Designing a nanobody against a ChrR-like cupin domain

Let us begin with an arginine. It sits on a strand of our target, a ChrR-like cupin domain-containing protein from Pseudomonadota, in a site that mixes acidic and hydrophobic side chains. Everything I tell you about structures and binding comes from computed predictions, not measurements.

Here is the target: MTKYVMKNEREFKDDSAVGHAIPRAVLYDGMGFQTSVVRMYKGQDLGMHRHDSWVQVFVLSGRLHCSIEDRECGPGDYYCVEPGDEHREIGLEDNTDILLIKALPNIQYQVEPQPV

And here is our starting binder, a nanobody: QVQLQESGGGLVQAGGSLRLSCAVSGIIFRDAIFYWYRQAPGKQRELVAIISTSGGPFYADSAKGRFTISRDNTKNTVYLQMDNLKPEDTAVYYCNAYYAKRGYWGQGTQVTVSS

The predicted pose of the binder on its target:
């Protein structure tokens, strides 16, 4: 069955995997992968984290910095993250949306911050 | 072992300046990305500034125009120059490095800005 999620039908919810108000709209979840949109604002920090499966990122709007290879990525840019690589993304502009495609199952681990 | 040691924090009056230093060892300094974060009591840790391997900076809006991040590859040290300090800048400031696909944190240095 064909399934649509039009841009105005996206349902953004806080992403519990990162524990904070990082909005994510799941577009598809099944058949061994999940596709979602993550919304970042300027200075938004996705936190240092790693995944146990492959992840693809495609920038839909705005601009972000990815710690892997020290890259600034804008609309149309793509990168992927190998399992186990720690990384962090920082939003460089408001209204930074990324398309996130995860192989499933995919456990995300937050890298513990320095104790306070 | 990778070590990040912040220094230069302290008590300063509003409108004053401080320079934070982050001394780094155990990595190839020029190959690392450095970040300054801060955390005020009861708040989430927030980004202040990034400096790329090429020396290009990025600033969060709270820091732009008042703070300057820099790096000295000959001294293996990252700096945060903080000017025109305000009471809302009171926080523990942390240096963070990204190197060889891993992140590393310093212990933090306290900055307190009195009105």
């Amino acid at each position: 069955m064909t399934k649509y999620v039009m841009k105005n039908e996206r349902e953004f919810k806080d992403d519990s995997a990162v524990g904070h108000a990082i909005p994510r709209a799941v577009l598809y979840d099944g058949m061994g992968f999940q596709t979602s949109v993550v919304r970042m604002y300027k200075g938004q920090d996705l936190g240092m984290h790693r995944h146990d499966s492959w992840v693809q990122v495609f920038v839909l709007s705005g601009r972000l910095h990815c710690s892997i290879e020290d890259r600034e990525c804008g609309p149309g840019d793509y990168y992927c993250v190998e399992p186990g690589d720690e990384h962090r993304e920082i939003g460089l502009e408001d209204n930074t949306d990324i398309l996130l495609i995860k192989a499933l199952p995919n456990i995300q681990y937050q890298v513990e911050p320095q104790p306070v | 072992q990778v070590q990040l040691q912040e220094s230069g924090g302290g008590l300063v009056q509003a409108g004053g300046s401080l320079r934070l230093s982050c001394a780094v060892s155990g990595i190839i300094f020029r190959d690392a990305i450095f970040y300054w974060y801060r955390q005020a009591p009861g708040k989430q840790r927030e980004l202040v500034a990034i400096i790329s391997t090429s020396g290009g900076p990025f600033y969060a809006d709270s820091a732009k125009g008042r703070f300057t991040i820099s790096r000295d590859n000959t001294k293996n040290t990252v700096y945060l120059q903080m000017d025109n300090l305000k009471p809302e800048d009171t926080a523990v400031y942390y240096c963070n490095a990204y190197y060889a696909k891993r992140g590393y944190w310093g212990q933090g240095t306290q900055v307190t800005v009195s009105s």

I number each chain sequentially, without an antibody scheme. That arginine is the target's Arg88, initially met by binder Tyr35, Tyr37 and Asn96. The binder's CDR2 loop reaches target Asp70, Ile90 and Leu92, while CDR3 lies against target Met48 and Glu86. Each trial edits the best design so far, and only improvements are carried forward.

Trial 1. Carrying Phe58 to Arg and Tyr98 to Phe, the binder is predicted to bind far worse than the starting design. Originally, Phe58 rests against target Lys42 and Leu92, and Tyr98 spans a patch running from target Met48 to His87. The variant cannot be placed reliably, so I cannot tell you which contacts fail.

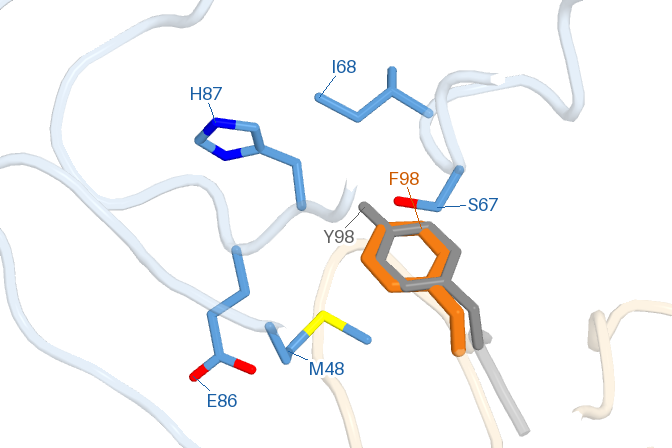
Tyr98 to Phe, old side chain gray and new orange, with target Met48, Ser67, Ile68, Glu86 and His87 in blue. In every panel, a dashed line is a polar contact in that particular model; only those that persist from model to model count as bonds in the text.

Trial 2. With Tyr35 to Asn and Asn96 to Gly, the binder is expected to hold the target far less firmly. Both old side chains meet target Arg88, one by packing and one by a hydrogen bond. Shrinking them may leave that arginine unsupported, though no dependable structure emerges.

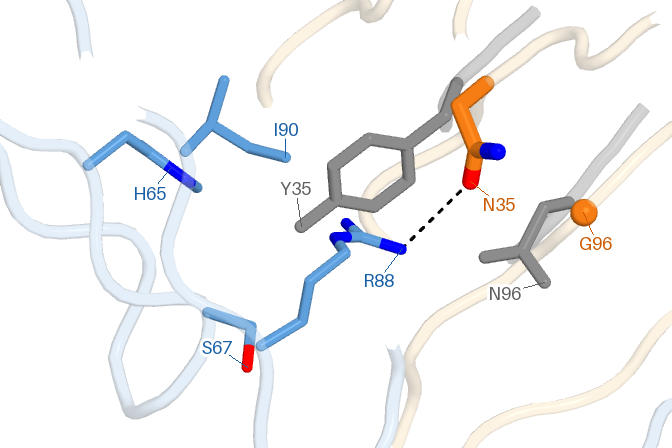
Tyr35 to Asn and Asn96 to Gly, with target Arg88 and Ile90.

Trial 3. Introduced together, Ile50 to Phe and Thr53 to Ile produce a predicted gain in binding. Where Ile50 touches only target Ile90, the larger ring also covers His65 and Leu92. Ile53 trades a side-chain hydrogen bond to target Asp70 for packing, keeping its backbone bond. Extra buried surface plausibly helps, and we keep both edits.

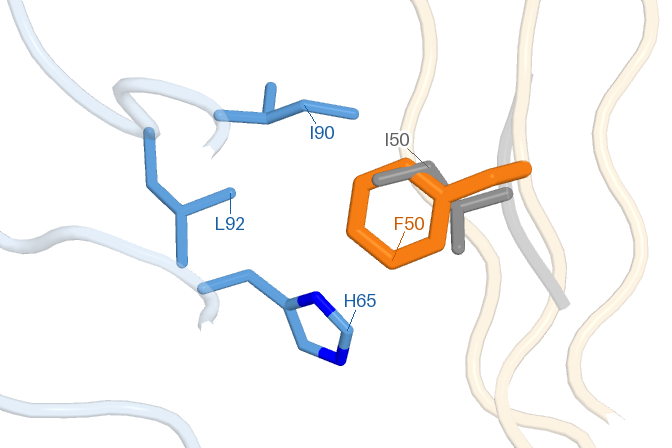
Ile50 to Phe, with target His65, Ile90 and Leu92.

Trial 4. The variant with Ile53 to His and Tyr98 to Lys shows a large loss in computed affinity. His53 preserves the contacts with target Asp70. Lys98 gives up target Ile68 and His87 and pairs with Asp85, which loses its salt bridge to binder Lys101. We seem to sacrifice packing merely to reshuffle charges.

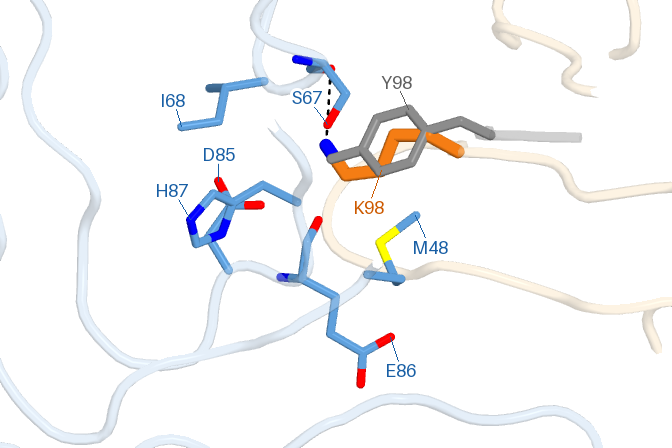
Tyr98 to Lys, with target Ile68, Asp85, Glu86 and His87.

Trial 5. Consider Ile53 to Asn and Tyr98 to Asp. Relative to the best design so far, predicted affinity is lowered. Asn53 stops packing against target Asp70. Asp98 forms a salt bridge to target Arg88 but leaves Ile68, Glu86 and His87, and the new pairing apparently cannot cover the losses.

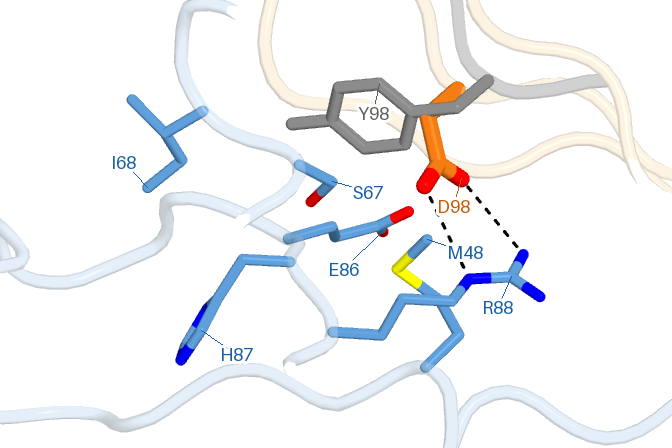
Tyr98 to Asp, with target Met48, Ser67 and Arg88.

Trial 6. Carrying Tyr35 to Asp and Ser54 to Asp, the binder is predicted to bind better. Tyr35 leans on target Arg88 and Ile90, whereas Asp35 offers the arginine an opposite charge and forms a salt bridge. Binder Tyr37 and Asn96 release that arginine, and Asp54 makes no lasting contact. The bridge is the likelier explanation, but the edits arrive together, and both stay.

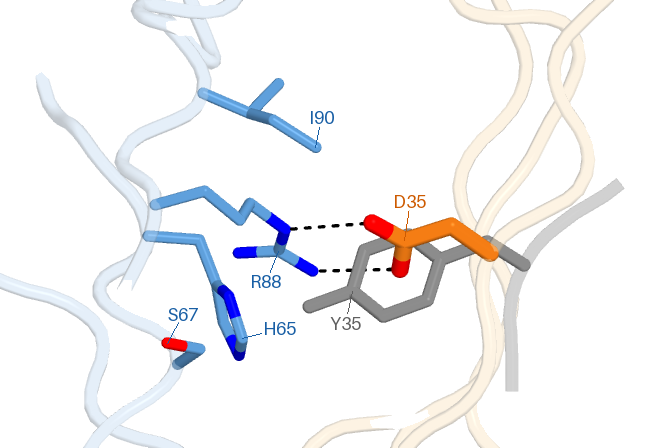
Tyr35 to Asp, with target Arg88 and Ile90.

Trial 7. With Gly103 to Asn and Tyr104 to Trp, the modelled binder holds far less firmly. Asn103 keeps the backbone hydrogen bond to target Glu86 and adds a side-chain one. It also meets target Met48, which binder Asn96 and Trp105 now leave. Tyr104 only grazes that methionine, and Trp104 finds no steady partner. Perhaps the loop needs glycine's flexibility.

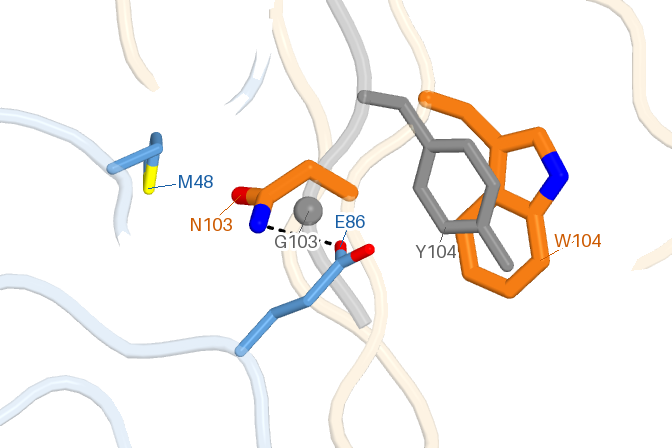
Gly103 to Asn and Tyr104 to Trp, with target Met48 and Glu86.

Trial 8. Introduced into the best design so far, Asp35 to Trp and Tyr98 to Asn produce a large predicted loss in binding. Trp35 touches target Arg88 but cannot pair with its charge. Asn98 hydrogen-bonds to target Ser67 yet falls short of His87 and Arg88. Either change could be costly.

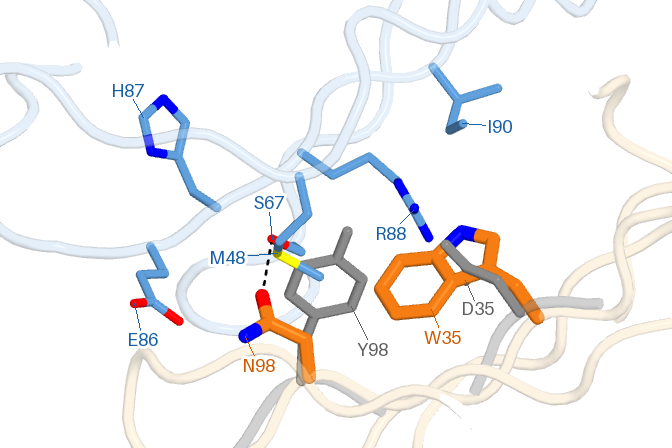
Asp35 to Trp and Tyr98 to Asn, with target Ser67, His87 and Arg88.

Trial 9. For the variant with Phe50 to Ile and Ser52 to Gln, computed affinity falls steeply. Ser52 hardly reaches the target, while Gln52 hydrogen-bonds to its His65 and Asp70. Ile50, however, retreats from target His65 and Leu92 to Ile90 alone, which suggests that the ring's coverage matters.

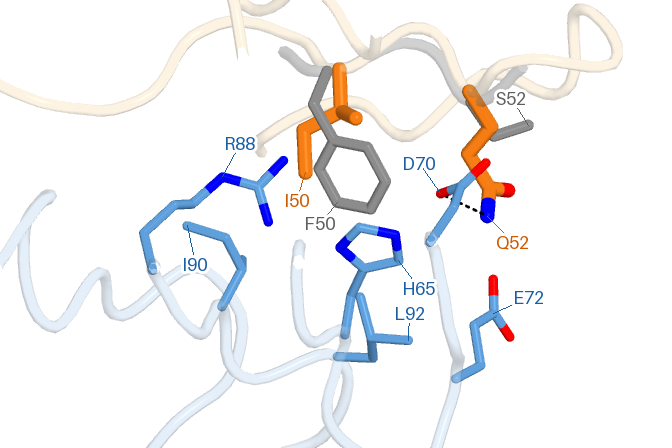
Phe50 to Ile and Ser52 to Gln, with target His65, Asp70, Ile90 and Leu92.

Trial 10. Consider Phe50 to Glu and Tyr104 to His. Predicted affinity is greatly lowered, and the binder docks differently. Position 50 leaves target His65, Ile90 and Leu92 for Ser16 and Gly19, while His104 has no stable contact. A charge is presumably unwelcome on that largely hydrophobic patch.

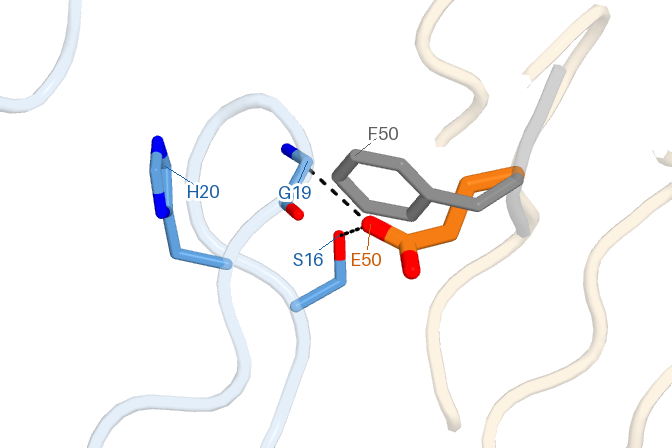
Phe50 to Glu, the old binder laid onto the new pose, with target Ser16, Gly19 and His20.

Trial 11. Carrying Ser52 to Arg, the binder is predicted to bind better than the best design so far. Serine only brushes target Asp70. The long, positive arginine forms salt bridges with target Asp70 and Glu72, bonds to the Asp70 backbone and lies against His65. Here we can credit a single edit, and we carry it forward.

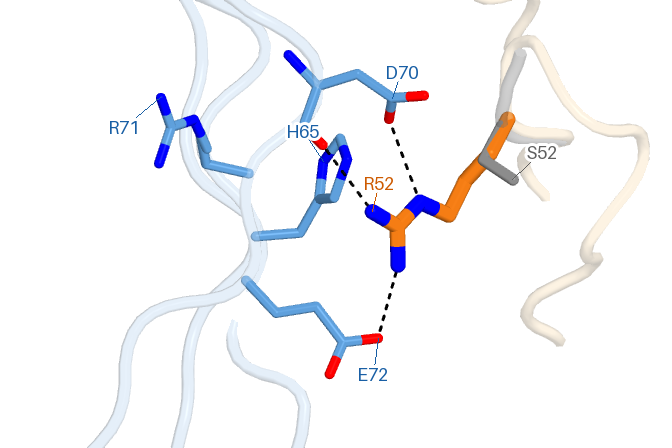
Ser52 to Arg, with target His65, Asp70 and Glu72.

Trial 12. With Ile33 to Met and Lys101 to Glu, the binder is expected to hold far less firmly. Met33 keeps target Ser67 and Asp70 and adds His65, which binder Arg52 leaves. Glu101 retains the backbone bond to target Glu86 but loses the salt bridge to Asp85, probably turning attraction into repulsion.

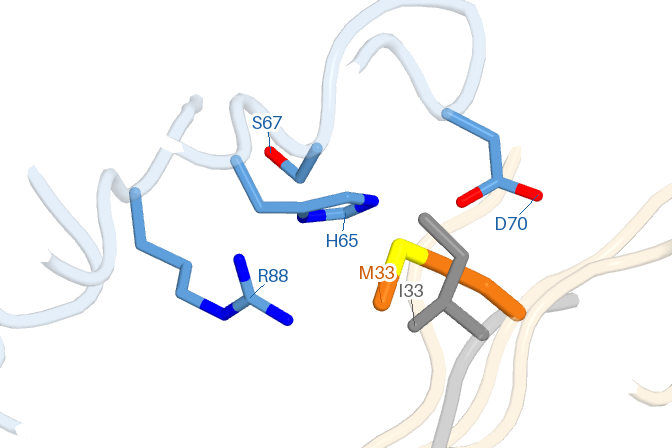
Ile33 to Met, with target His65, Ser67 and Asp70.

Trial 13. Introduced together, Phe58 to Lys and Tyr98 to Thr produce a large loss in modelled binding. Lys58 exchanges packing against target Lys42, Gly43 and Leu92 for a salt bridge to Glu72. Of the tyrosine's broad footprint, Thr98 keeps only target Ser67. The new polar contacts seem a poor substitute for the rings.

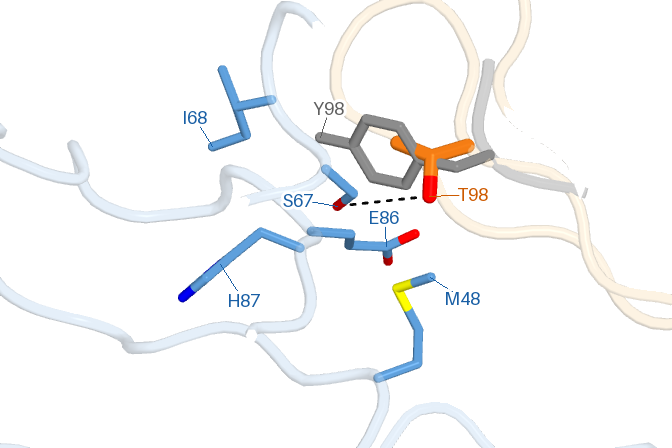
Tyr98 to Thr, with target Met48, Ser67, Ile68, Glu86 and His87.

Trial 14. The variant with Ile33 to Lys and Phe58 to Gln shows a large loss in predicted affinity. Lys33 adds contact with target His65, again as binder Arg52 loses it, and forms no salt bridge to target Asp70. Gln58 merely skims target Glu72 and Leu92, so the missing ring is a plausible cause.

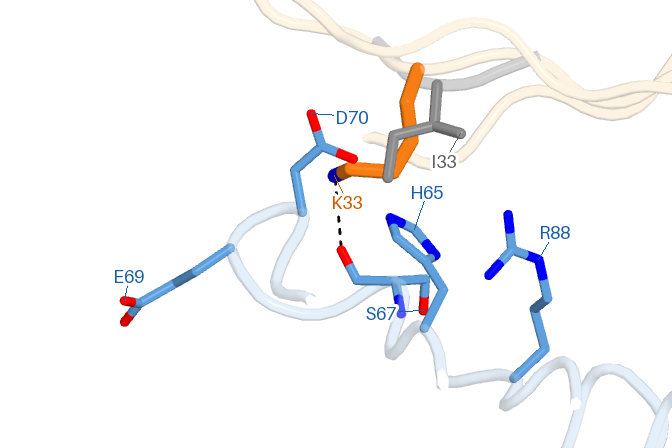
Ile33 to Lys, with target His65, Ser67 and Asp70.

Trial 15. Consider Ile33 to Val and Gly103 to Arg. Computed affinity is sharply lowered. Val33 swaps target Ser67 for His65. Arg103 keeps its backbone bond and reaches target Met48 and Val111, but binder Tyr98 loses target Ile68 and Glu86. The added bulk may unsettle the loop.

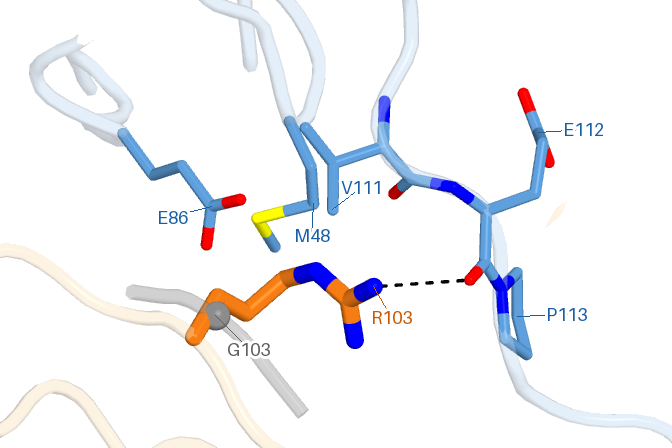
Gly103 to Arg, with target Met48, Glu86 and Val111.

Trial 16. Carrying Phe50 to Tyr and Phe58 to Trp, the binder is predicted to bind worse. Tyr50 keeps target His65 but loses Ile90 and Leu92, while Trp58 picks up target Ile90 and drops Lys42. Being aromatic is apparently not enough, and size or polarity may matter too.

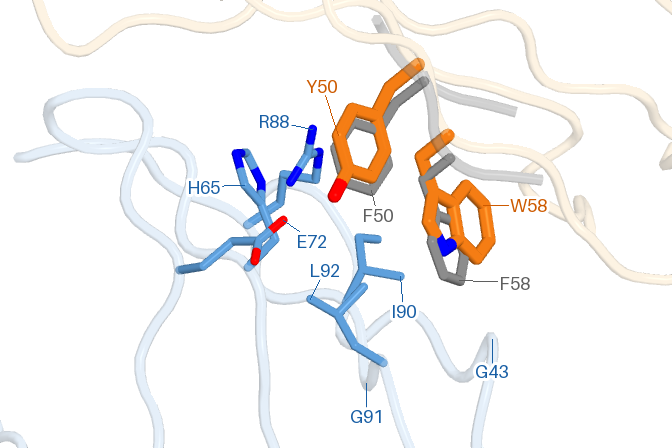
Phe50 to Tyr and Phe58 to Trp, with target Gly43, His65, Ile90 and Leu92.

Trial 17. With Arg52 to Asn and Tyr98 to Lys, the binder is expected to hold far less firmly. The edits remove the charge that pairs with target Asp70 and Glu72, along with the ring beside target Met48. The variant's placement is too uncertain for us to read new contacts.

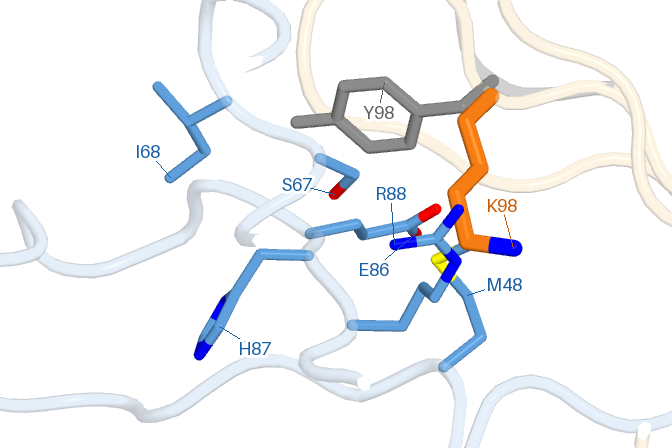
Tyr98 to Lys, the variant laid onto the earlier design's pose, with target Met48, Ile68 and His87.

Trial 18. Introduced into the best design so far, Arg52 to Tyr and Gly103 to Asp produce a large predicted loss in binding. Tyrosine cannot replace the arginine's salt bridges, and aspartate puts an acid where the binder's backbone meets target Glu86. Without a trustworthy structure, both explanations remain inferences.

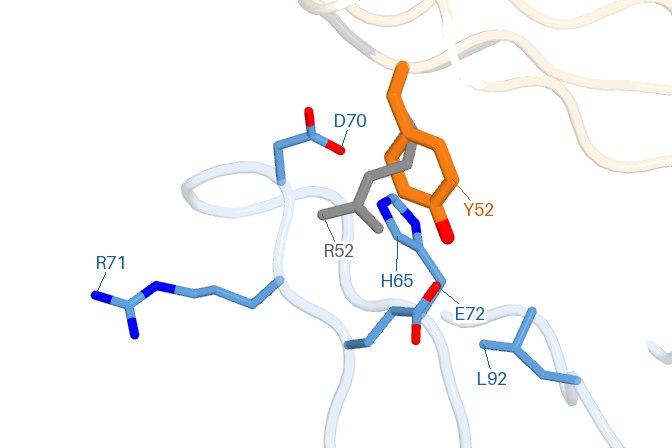
Arg52 to Tyr, the variant laid onto the earlier design's pose, with target His65, Asp70 and Glu72.

Trial 19. The variant with Asp35 to Tyr and Ile53 to Arg shows a loss in computed affinity. Arg53 touches target Asp70 much as isoleucine does, with no salt bridge. Binder Tyr35 and Tyr37 return to target Arg88, but the charge pairing there is gone, which probably explains the decline.

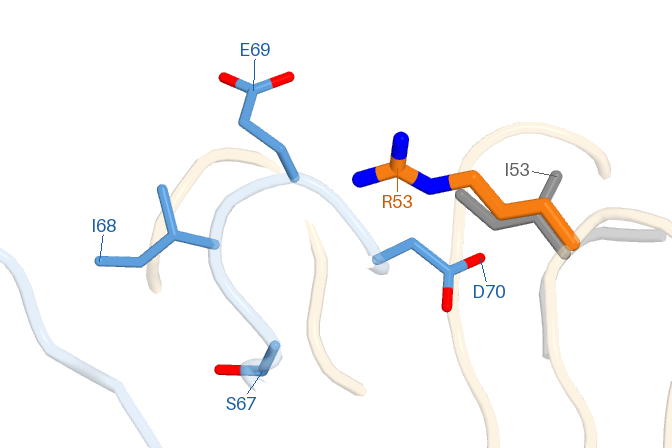
Ile53 to Arg, with target Ser67, Ile68, Glu69 and Asp70.

Our best design, then, comes from trial 11. It carries Tyr35 to Asp, Ile50 to Phe, Ser52 to Arg, Thr53 to Ile and Ser54 to Asp. It is predicted to bind far better than the start, with a confidently modelled interface.

Here is its sequence: QVQLQESGGGLVQAGGSLRLSCAVSGIIFRDAIFDWYRQAPGKQRELVAFIRIDGGPFYADSAKGRFTISRDNTKNTVYLQMDNLKPEDTAVYYCNAYYAKRGYWGQGTQVTVSS

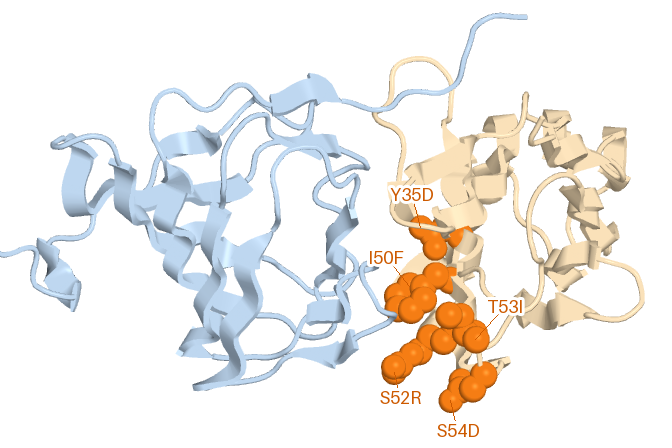
The final complex, target pale blue and binder pale orange, with side chains that differ from the start as orange spheres.

So what does this target want? The predictions favor well-placed opposite charges: binder Asp35 for target Arg88, binder Arg52 for target Asp70 and Glu72, and binder Lys101 for target Asp85. They also favor fitted rings: binder Phe50 over target His65, Ile90 and Leu92, binder Phe58 against target Lys42 and Leu92, and binder Tyr98 across target Met48, Ile68 and His87. In support, the binder keeps isoleucines at 33 and 53 against target Asp70, and glycine at 103, its backbone bonded to target Glu86. Remember that only Arg52 is tested alone, so the rest is inferred from paired edits.

The same predictions argue against acids at binder positions 50 and 101, added bulk at 103, and trading the rings at 58 and 98 for polar or charged side chains. When you see a new salt bridge or hydrogen bond on this surface, ask what packing is given up to make it.